The target is a 2Fe-2S iron-sulfur cluster binding domain-containing protein from Sphingomonadales.

Target sequence: MTAPPADFVVRLARSGATVAVGPADTILRALARAGVHIPHNCTAGICGICETRVLAGEPLHRDQIIDRCTTGARHRIMPCCSRSRSAELVLDL

Starting binder: LSRKEKIERFILLQSILHVLEEERDKFSLKEIASIYRRLAKKLGLSRRETREINKEVNMEKEMKELRSKYSDKEIKEFYLKRAKKILGLN

The two are predicted to dock like this:
């Protein structure tokens, strides 16, 4: 059985590694399977503990925290619930 | 507030959040987020502080210990009552 195609790719700026994120997965879970563990608690986009800085790409925000209307929103993401509009998202990890 | 008091309030805050997340039949994510922010304010906890305290507290262990001693119903009733009291609701 082959894995479904990835919805987008996360690039880890500090290591240069890439991690595919499938349509049924979260960034948080995909990174965890690749051995990269982000602090988290609620995993529903409420508490903000997982917040991660975005260095490149366009986040698709699904959290209840980030004001999408600010210019800073493109530099923040909640990996527990949010995804990417771009094919690649570069995180400061 | 002392560091110990902030940690105790963090555990209370995150425990209430856990209970609210299980009540998705009754609360939307937007409603839960609003309640969470109000509780955090009343408890004197900023987002920066919750992120720092989270490094010292294992909420999975805290909740596992609670469930070993109390039923899900007892935990829910306790924390929902505490949330209402903090917010000044009946």
């Amino acid at each position: 059985m082959t894995a479904p195609p990835a919805d987008f790719v996360v690039r880890l700026a500090r290591s240069g590694a890439t991690v595919a994120v499938g349509p049924a997965d979260t960034i948080l879970r995909a990174l965890a399977r690749a051995g990269v563990h982000i602090p988290h608690n609620c995993t529903a986009g409420i508490c903000g503990i997982c917040e991660t800085r975005v260095l490149a790409g366009e986040p698709l925000h699904r959290d209840q925290i980030i004001d999408r209307c600010t210019t800073g929103a493109r530099h923040r993401i909640m990996p527990c619930c949010s995804r990417s509009r771009s094919a690649e998202l570069v995180l400061d990890l | 507030l002392s560091r110990k008091e902030k940690i105790e309030r963090f555990i209370l805050l995150q425990s209430i959040l856990h209970v609210l997340e299980e009540e998705r039949d009754k609360f939307s994510l937007k409603e839960i987020a609003s309640i969470y922010r109000r509780l955090a304010k009343k408890l004197g906890l900023s987002r920066r502080e919750t992120r720092e305290i989270n490094k010292e507290v294992n909420m999975e262990k805290e909740m596992k210990e609670l469930r070993s001693k109390y039923s899900d119903k007892e935990i829910k009733e306790f924390y929902l009552k505490r949330a209402k009291k903090i917010l000044g609701l009946n």

All structures here were predicted, and every verdict on binding was computed from those models rather than measured.

## Round 1: Phe10Ile/Ala33Met/Arg47Gln

Phe10Ile/Ala33Met/Arg47Gln was predicted to be strongly deleterious relative to the starting binder. Originally, Phe10 lay against target Ile49, and Ala33 against target Ile46 and Gln64. Arg47 hydrogen-bonded to the backbone of target Gly48 and formed a salt bridge with target Glu51, which neutral glutamine cannot do. The variant could not be placed reliably, so its contacts are unknown.

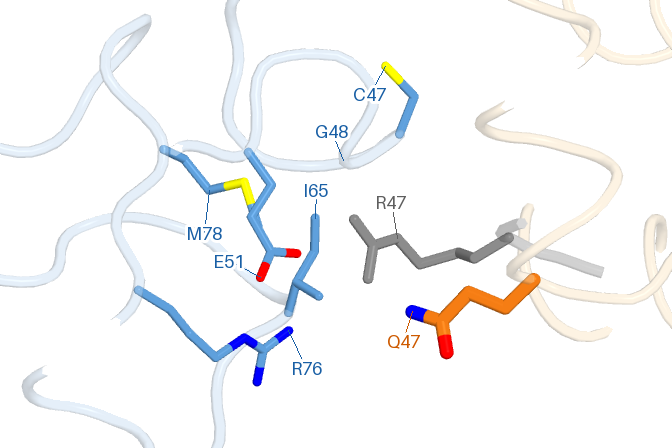
Arg47Gln near target Gly48, Glu51 and Arg76, overlaid on the earlier design's pose, with the old side chain gray, the new one orange and target residues blue. The close-ups each come from a single predicted structure, whose polar contacts are dashed; only those that persist from model to model count as bonds in the text.

## Round 2: Glu21Trp/Ile32Met/Arg51Leu

Glu21Trp/Ile32Met/Arg51Leu was also expected to be a much weaker binder. Glu21, Ile32 and Arg51, one from each of the first three helices, had touched target Cys42, Ile46 and Ile49, respectively. No trustworthy complex emerged to show which replacement mattered.

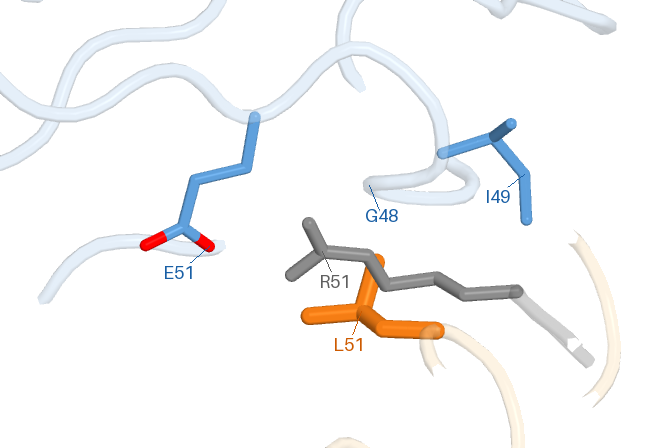
Arg51Leu beside target Gly48, Ile49 and Glu51.

## Round 3: Glu21Met

Glu21Met was computed to be favorable and became the current lead. On the first helix, glutamate had rested against target Cys42, whereas methionine reached target Ala44. These loop residues offer a carboxylate no positive charge to pair with, so a nonpolar side chain probably avoided the cost of partly burying an acid.

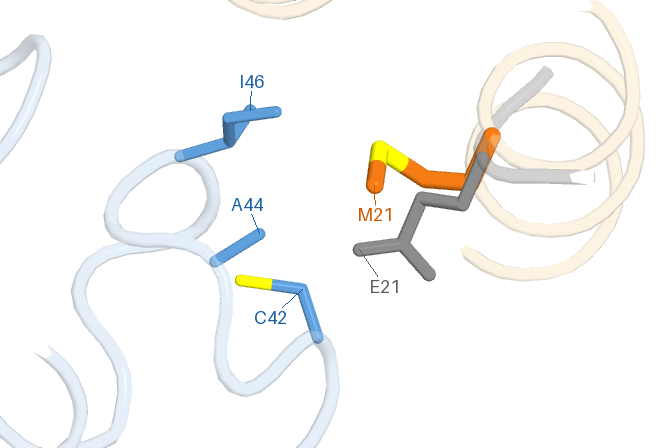
Glu21Met with target Cys42, Ala44 and Ile46.

## Round 4: Leu29Lys/Arg37Gln/Arg47Gly

Leu29Lys/Arg37Gln/Arg47Gly scored far below the current lead. On the second helix, Lys29 kept leucine's contact with target Gln64 and added target Ala44 and Ile46, but Gln37 lost arginine's hydrogen bond to the Gln64 backbone. Gly47 gave up the salt bridge to target Glu51, and binder Met59 left target Asn41. These losses may have outweighed the extra packing, which also brought a charge near nonpolar residues.

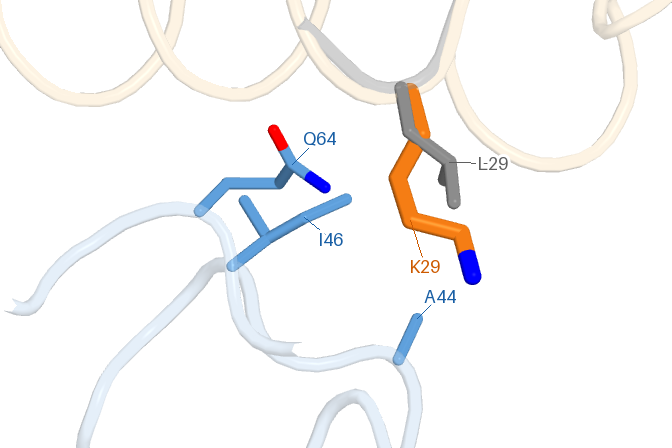
Leu29Lys with target Ala44, Ile46 and Gln64.

## Round 5: Gln14Ile/Tyr36Ile/Arg47Ile

Gln14Ile/Tyr36Ile/Arg47Ile was expected to reduce affinity sharply. Ile14 could not reproduce glutamine's hydrogen bond to target Asn41. Tyr36 had covered target Ile46 and Cys47, but the shorter isoleucine only grazed Ile46. Binder Ile47 traded the salt bridge for contact with target Gly48, while Phe10 and Met59 lost their partners, suggesting a generally looser fit.

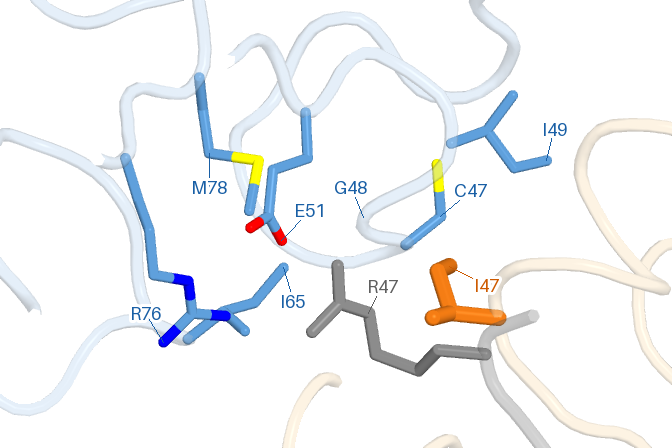
Arg47Ile near target Gly48, Glu51 and Arg76.

## Round 6: Tyr36Ile/Arg47Gln/Arg51Ala

The prediction for Tyr36Ile/Arg47Gln/Arg51Ala was strongly unfavorable. It removed the ring over target Ile46 and Cys47, the charge facing target Glu51 and the long side chain along target Ile49. Any of these could have mattered, and the variant's position on the target was too uncertain to tell.

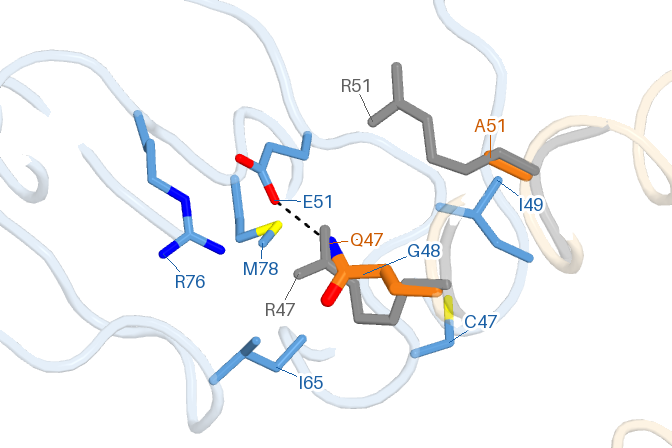
Arg47Gln and Arg51Ala near target Gly48, Ile49 and Glu51.

## Round 7: Lys30Glu/Ala33Val/Tyr36Gln

Lys30Glu/Ala33Val/Tyr36Gln, all on the second helix, scored well below the current lead. Lys30 had only brushed target Gln64, while Ala33 and Tyr36 both met target Ile46. Valine is less comfortable in a helix than alanine, and glutamine lacks tyrosine's broad face, but without a dependable model these explanations remained guesses.

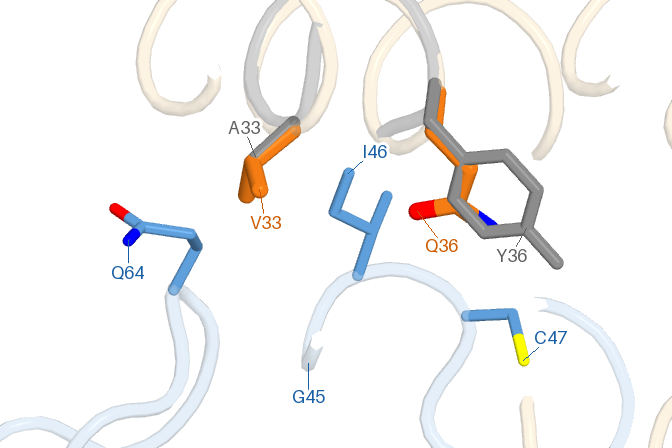
Ala33Val and Tyr36Gln, overlaid on the earlier design's pose, near target Ile46, Cys47 and Gln64.

## Round 8: Gln14Tyr/Leu17Phe/Lys30Tyr

Gln14Tyr/Leu17Phe/Lys30Tyr was predicted to be highly deleterious. Tyr14 replaced the hydrogen bond to target Asn41 with packing against Asn41 and target Cys47. Phe17 kept leucine's partners, target Cys42 and Ile46, and Tyr30 stayed peripheral. Binder Phe10 lost target Ile49, though Leu29 and Asn54 gained contacts. The new rings may have been too bulky, but the contacts did not clearly account for so large a drop.

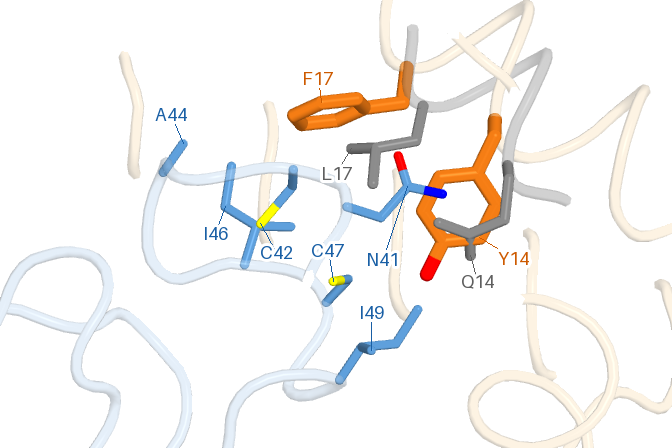
Gln14Tyr and Leu17Phe with target Asn41, Cys42, Ile46 and Cys47.

## Round 9: Arg47His/Arg51Asn/Asn54His

On the third helix, Arg47His/Arg51Asn/Asn54His was computed to be very unfavorable. Arg47 had paired with target Glu51, while Arg51 and Asn54 lay against target Ile49. Shortening both arginines and removing most of their charge could have left this helix short of its partners, although no convincing arrangement was found.

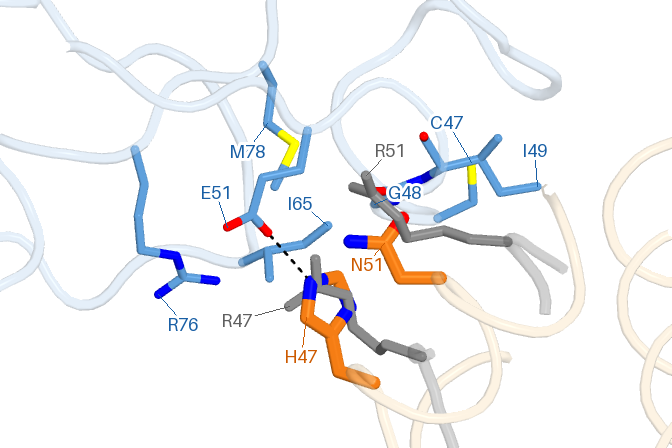
Arg47His and Arg51Asn near target Gly48, Ile49 and Glu51.

## Round 10: Leu17Val/Ala33Lys/Arg47Lys

Leu17Val/Ala33Lys/Arg47Lys was expected to bind far more weakly. Lys47 preserved the positive charge, but valine shortened the side chain facing target Cys42 and Ile46, and Lys33 put a long, charged group where alanine had met Ile46. The modelled complex was unreliable, leaving open whether lysine could stand in for Arg47.

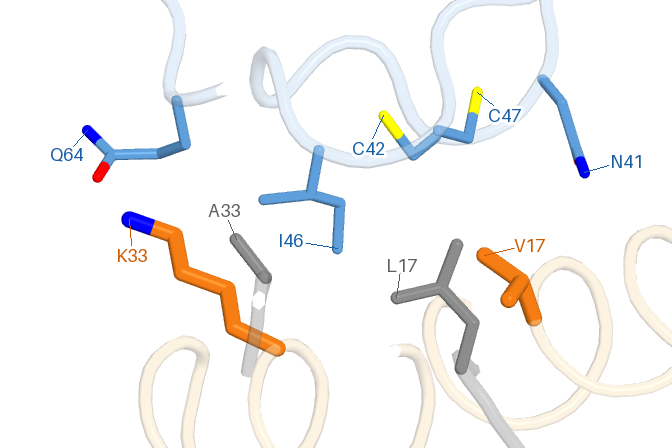
Ala33Lys and Leu17Val near target Cys42, Ile46 and Gln64.

## Round 11: Leu17Ile

Leu17Ile scored below the current lead. Leucine had nestled against target Cys42 and Ile46, whereas isoleucine made no consistent contact, and binder Met21 picked up Ile46. The two isomers are similarly hydrophobic, so shape was the likely cause: isoleucine branches closer to the backbone and presents its bulk differently.

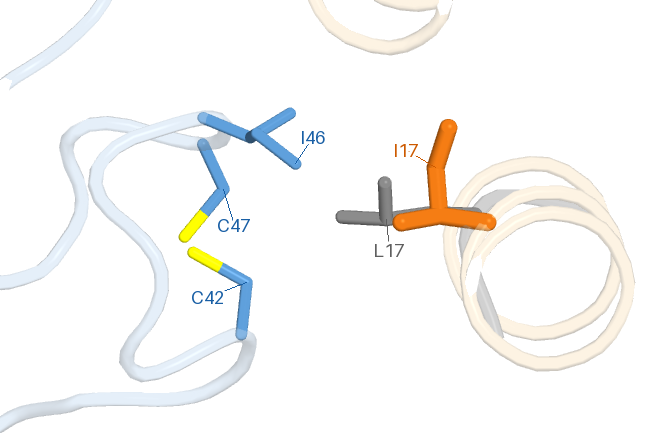
Leu17Ile with target Cys42, Ile46 and Cys47.

## Round 12: Gln14Met/Arg37Asn/Asn54Asp

Gln14Met/Arg37Asn/Asn54Asp was expected to enhance affinity, and it took over as the current lead. Met14 exchanged the hydrogen bond to target Asn41 for packing on target Cys47 and Ile49. Asn37 fell out of contact, Asp54 stayed against Ile49, and binder Met59 left Asn41.

Binder Arg47 also shifted. No longer near the like charge of target Arg76, it hydrogen-bonded to the backbone of target Ile46 and Cys47 and touched target Ile65. This rearrangement or the methionine's packing may have helped, but no single mutation could be credited.

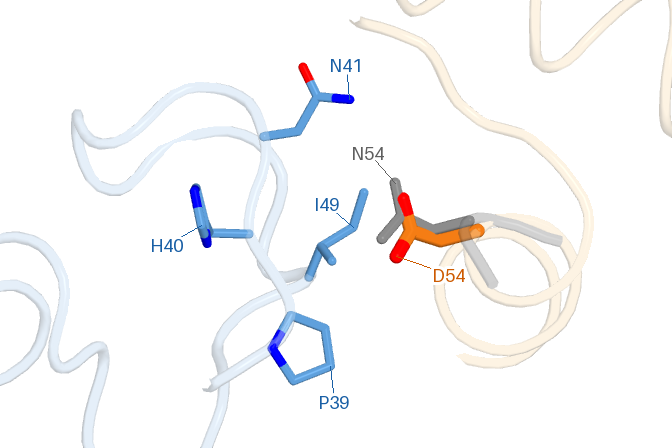
Asn54Asp with target Pro39, His40, Asn41 and Ile49.

## Round 13: Tyr36Val/Arg47Trp/Asp54Val

For Tyr36Val/Arg47Trp/Asp54Val, the computed effect was a large loss of affinity. Val36 no longer reached the target. Trp47 swapped arginine's contacts for a hydrogen bond to the backbone of target Gly48 and packing on target Glu51, which lost its salt bridge to binder Arg51. Val54 added target Pro39, and Met14, Met21 and Leu29 gained contacts, but the extra packing apparently could not compensate.

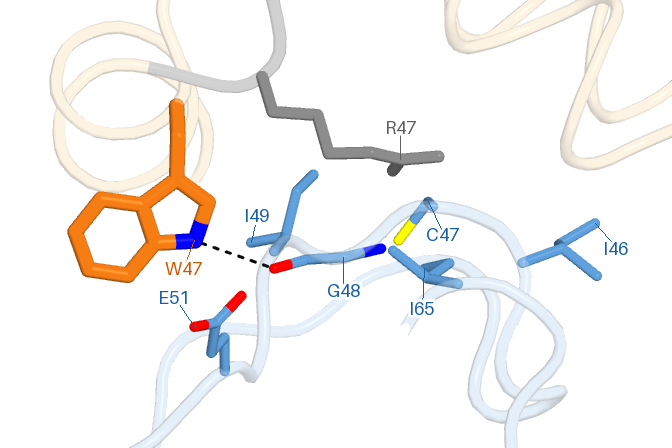
Arg47Trp with target Ile46, Cys47, Gly48 and Glu51.

## Round 14: Met21Leu/Leu29Ile/Asp54Asn

Met21Leu/Leu29Ile/Asp54Asn was predicted to be beneficial and became the current lead. Leu21 touched target Cys42 as well as Ala44, and Ile29 added target Ile46 to its contact with Gln64. The restored Asn54 hydrogen-bonded to target Asn41 and the backbone of target His40; its amide can donate hydrogen bonds, which aspartate normally cannot.

Binder Met14 moved from target Ile49 toward Asn41, and Met59 returned to Asn41. Binder Arg51 traded its salt bridge for a hydrogen bond to the Ile49 backbone. Better packing and hydrogen bonding could both have contributed.

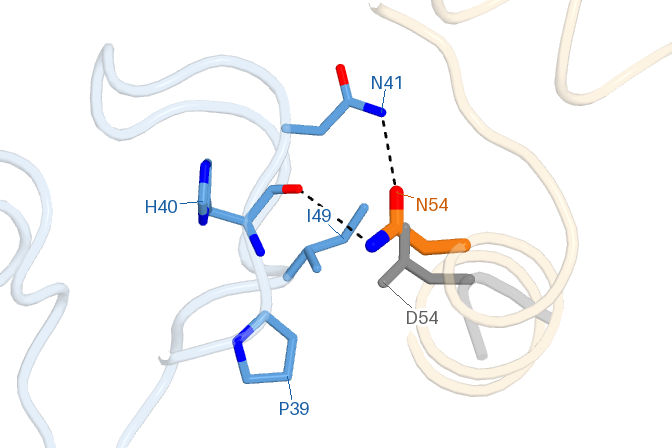
Asp54Asn with target Pro39, His40, Asn41 and Ile49.

## Round 15: Leu21Glu

Leu21Glu was expected to be a much weaker binder than the current lead. Glutamate still touched target Cys42 but lost target Ala44. This reversion echoed round 3 and supported the inference that the patch prefers a nonpolar partner to an acid.

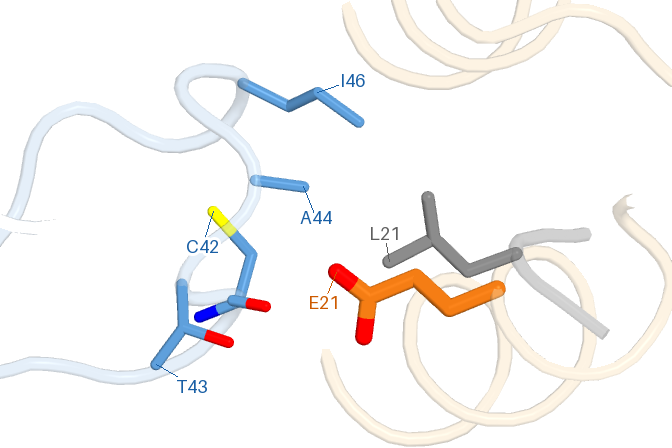
Leu21Glu with target Cys42, Thr43, Ala44 and Ile46.

## Round 16: Ala33Asn

Ala33Asn was predicted to be neutral and was not carried forward. Asparagine met the same target residues as alanine, Ile46 and Gln64, suggesting room for a slightly larger side chain but no useful role for its amide.

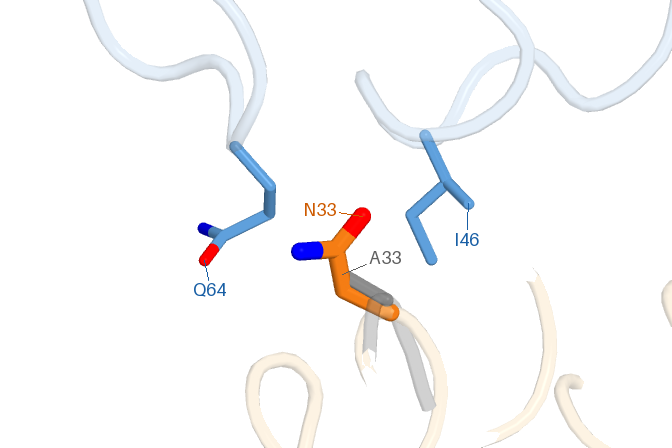
Ala33Asn with target Ile46 and Gln64.

## What the predictions favor

The best design came from round 14 and scored far above the start, with a confidently modelled interface. Its net changes were Gln14Met/Glu21Leu/Leu29Ile/Arg37Asn.

Final binder: LSRKEKIERFILLMSILHVLLEERDKFSIKEIASIYNRLAKKLGLSRRETREINKEVNMEKEMKELRSKYSDKEIKEFYLKRAKKILGLN

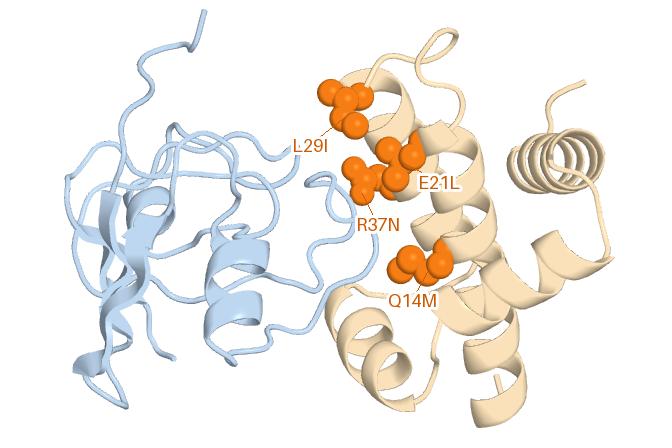
The final complex, with the target pale blue, the binder pale orange and side chains that differ from the start as orange spheres.

The predictions favored nonpolar cover for the target loop bearing Cys42, Ala44 and Ile46. The clearest evidence came from single mutations: binder position 17 preferred leucine to isoleucine, and position 21 preferred methionine or leucine to glutamate. Binder Ile29, Ile32 and Tyr36 also surrounded target Ile46, alongside position 33, where alanine or asparagine served. Binder Phe10 covered target Ile49.

Polar target groups were met by hydrogen bonds. Binder His18 and Asn54 bonded to target Asn41, with Met14 and Met59 packed beside it. Asn54 also reached the backbone of target His40, and binder Arg51 that of target Ile49 and Glu51. Binder Arg47 ended up against target Ile65, while the original Arg37 hydrogen bond appeared dispensable.

The changes most clearly disfavored were an acid at binder position 21 and isoleucine at 17. Replacing Tyr36 or Arg47 also looked risky: every such variant was predicted to be far weaker, although each carried other mutations too.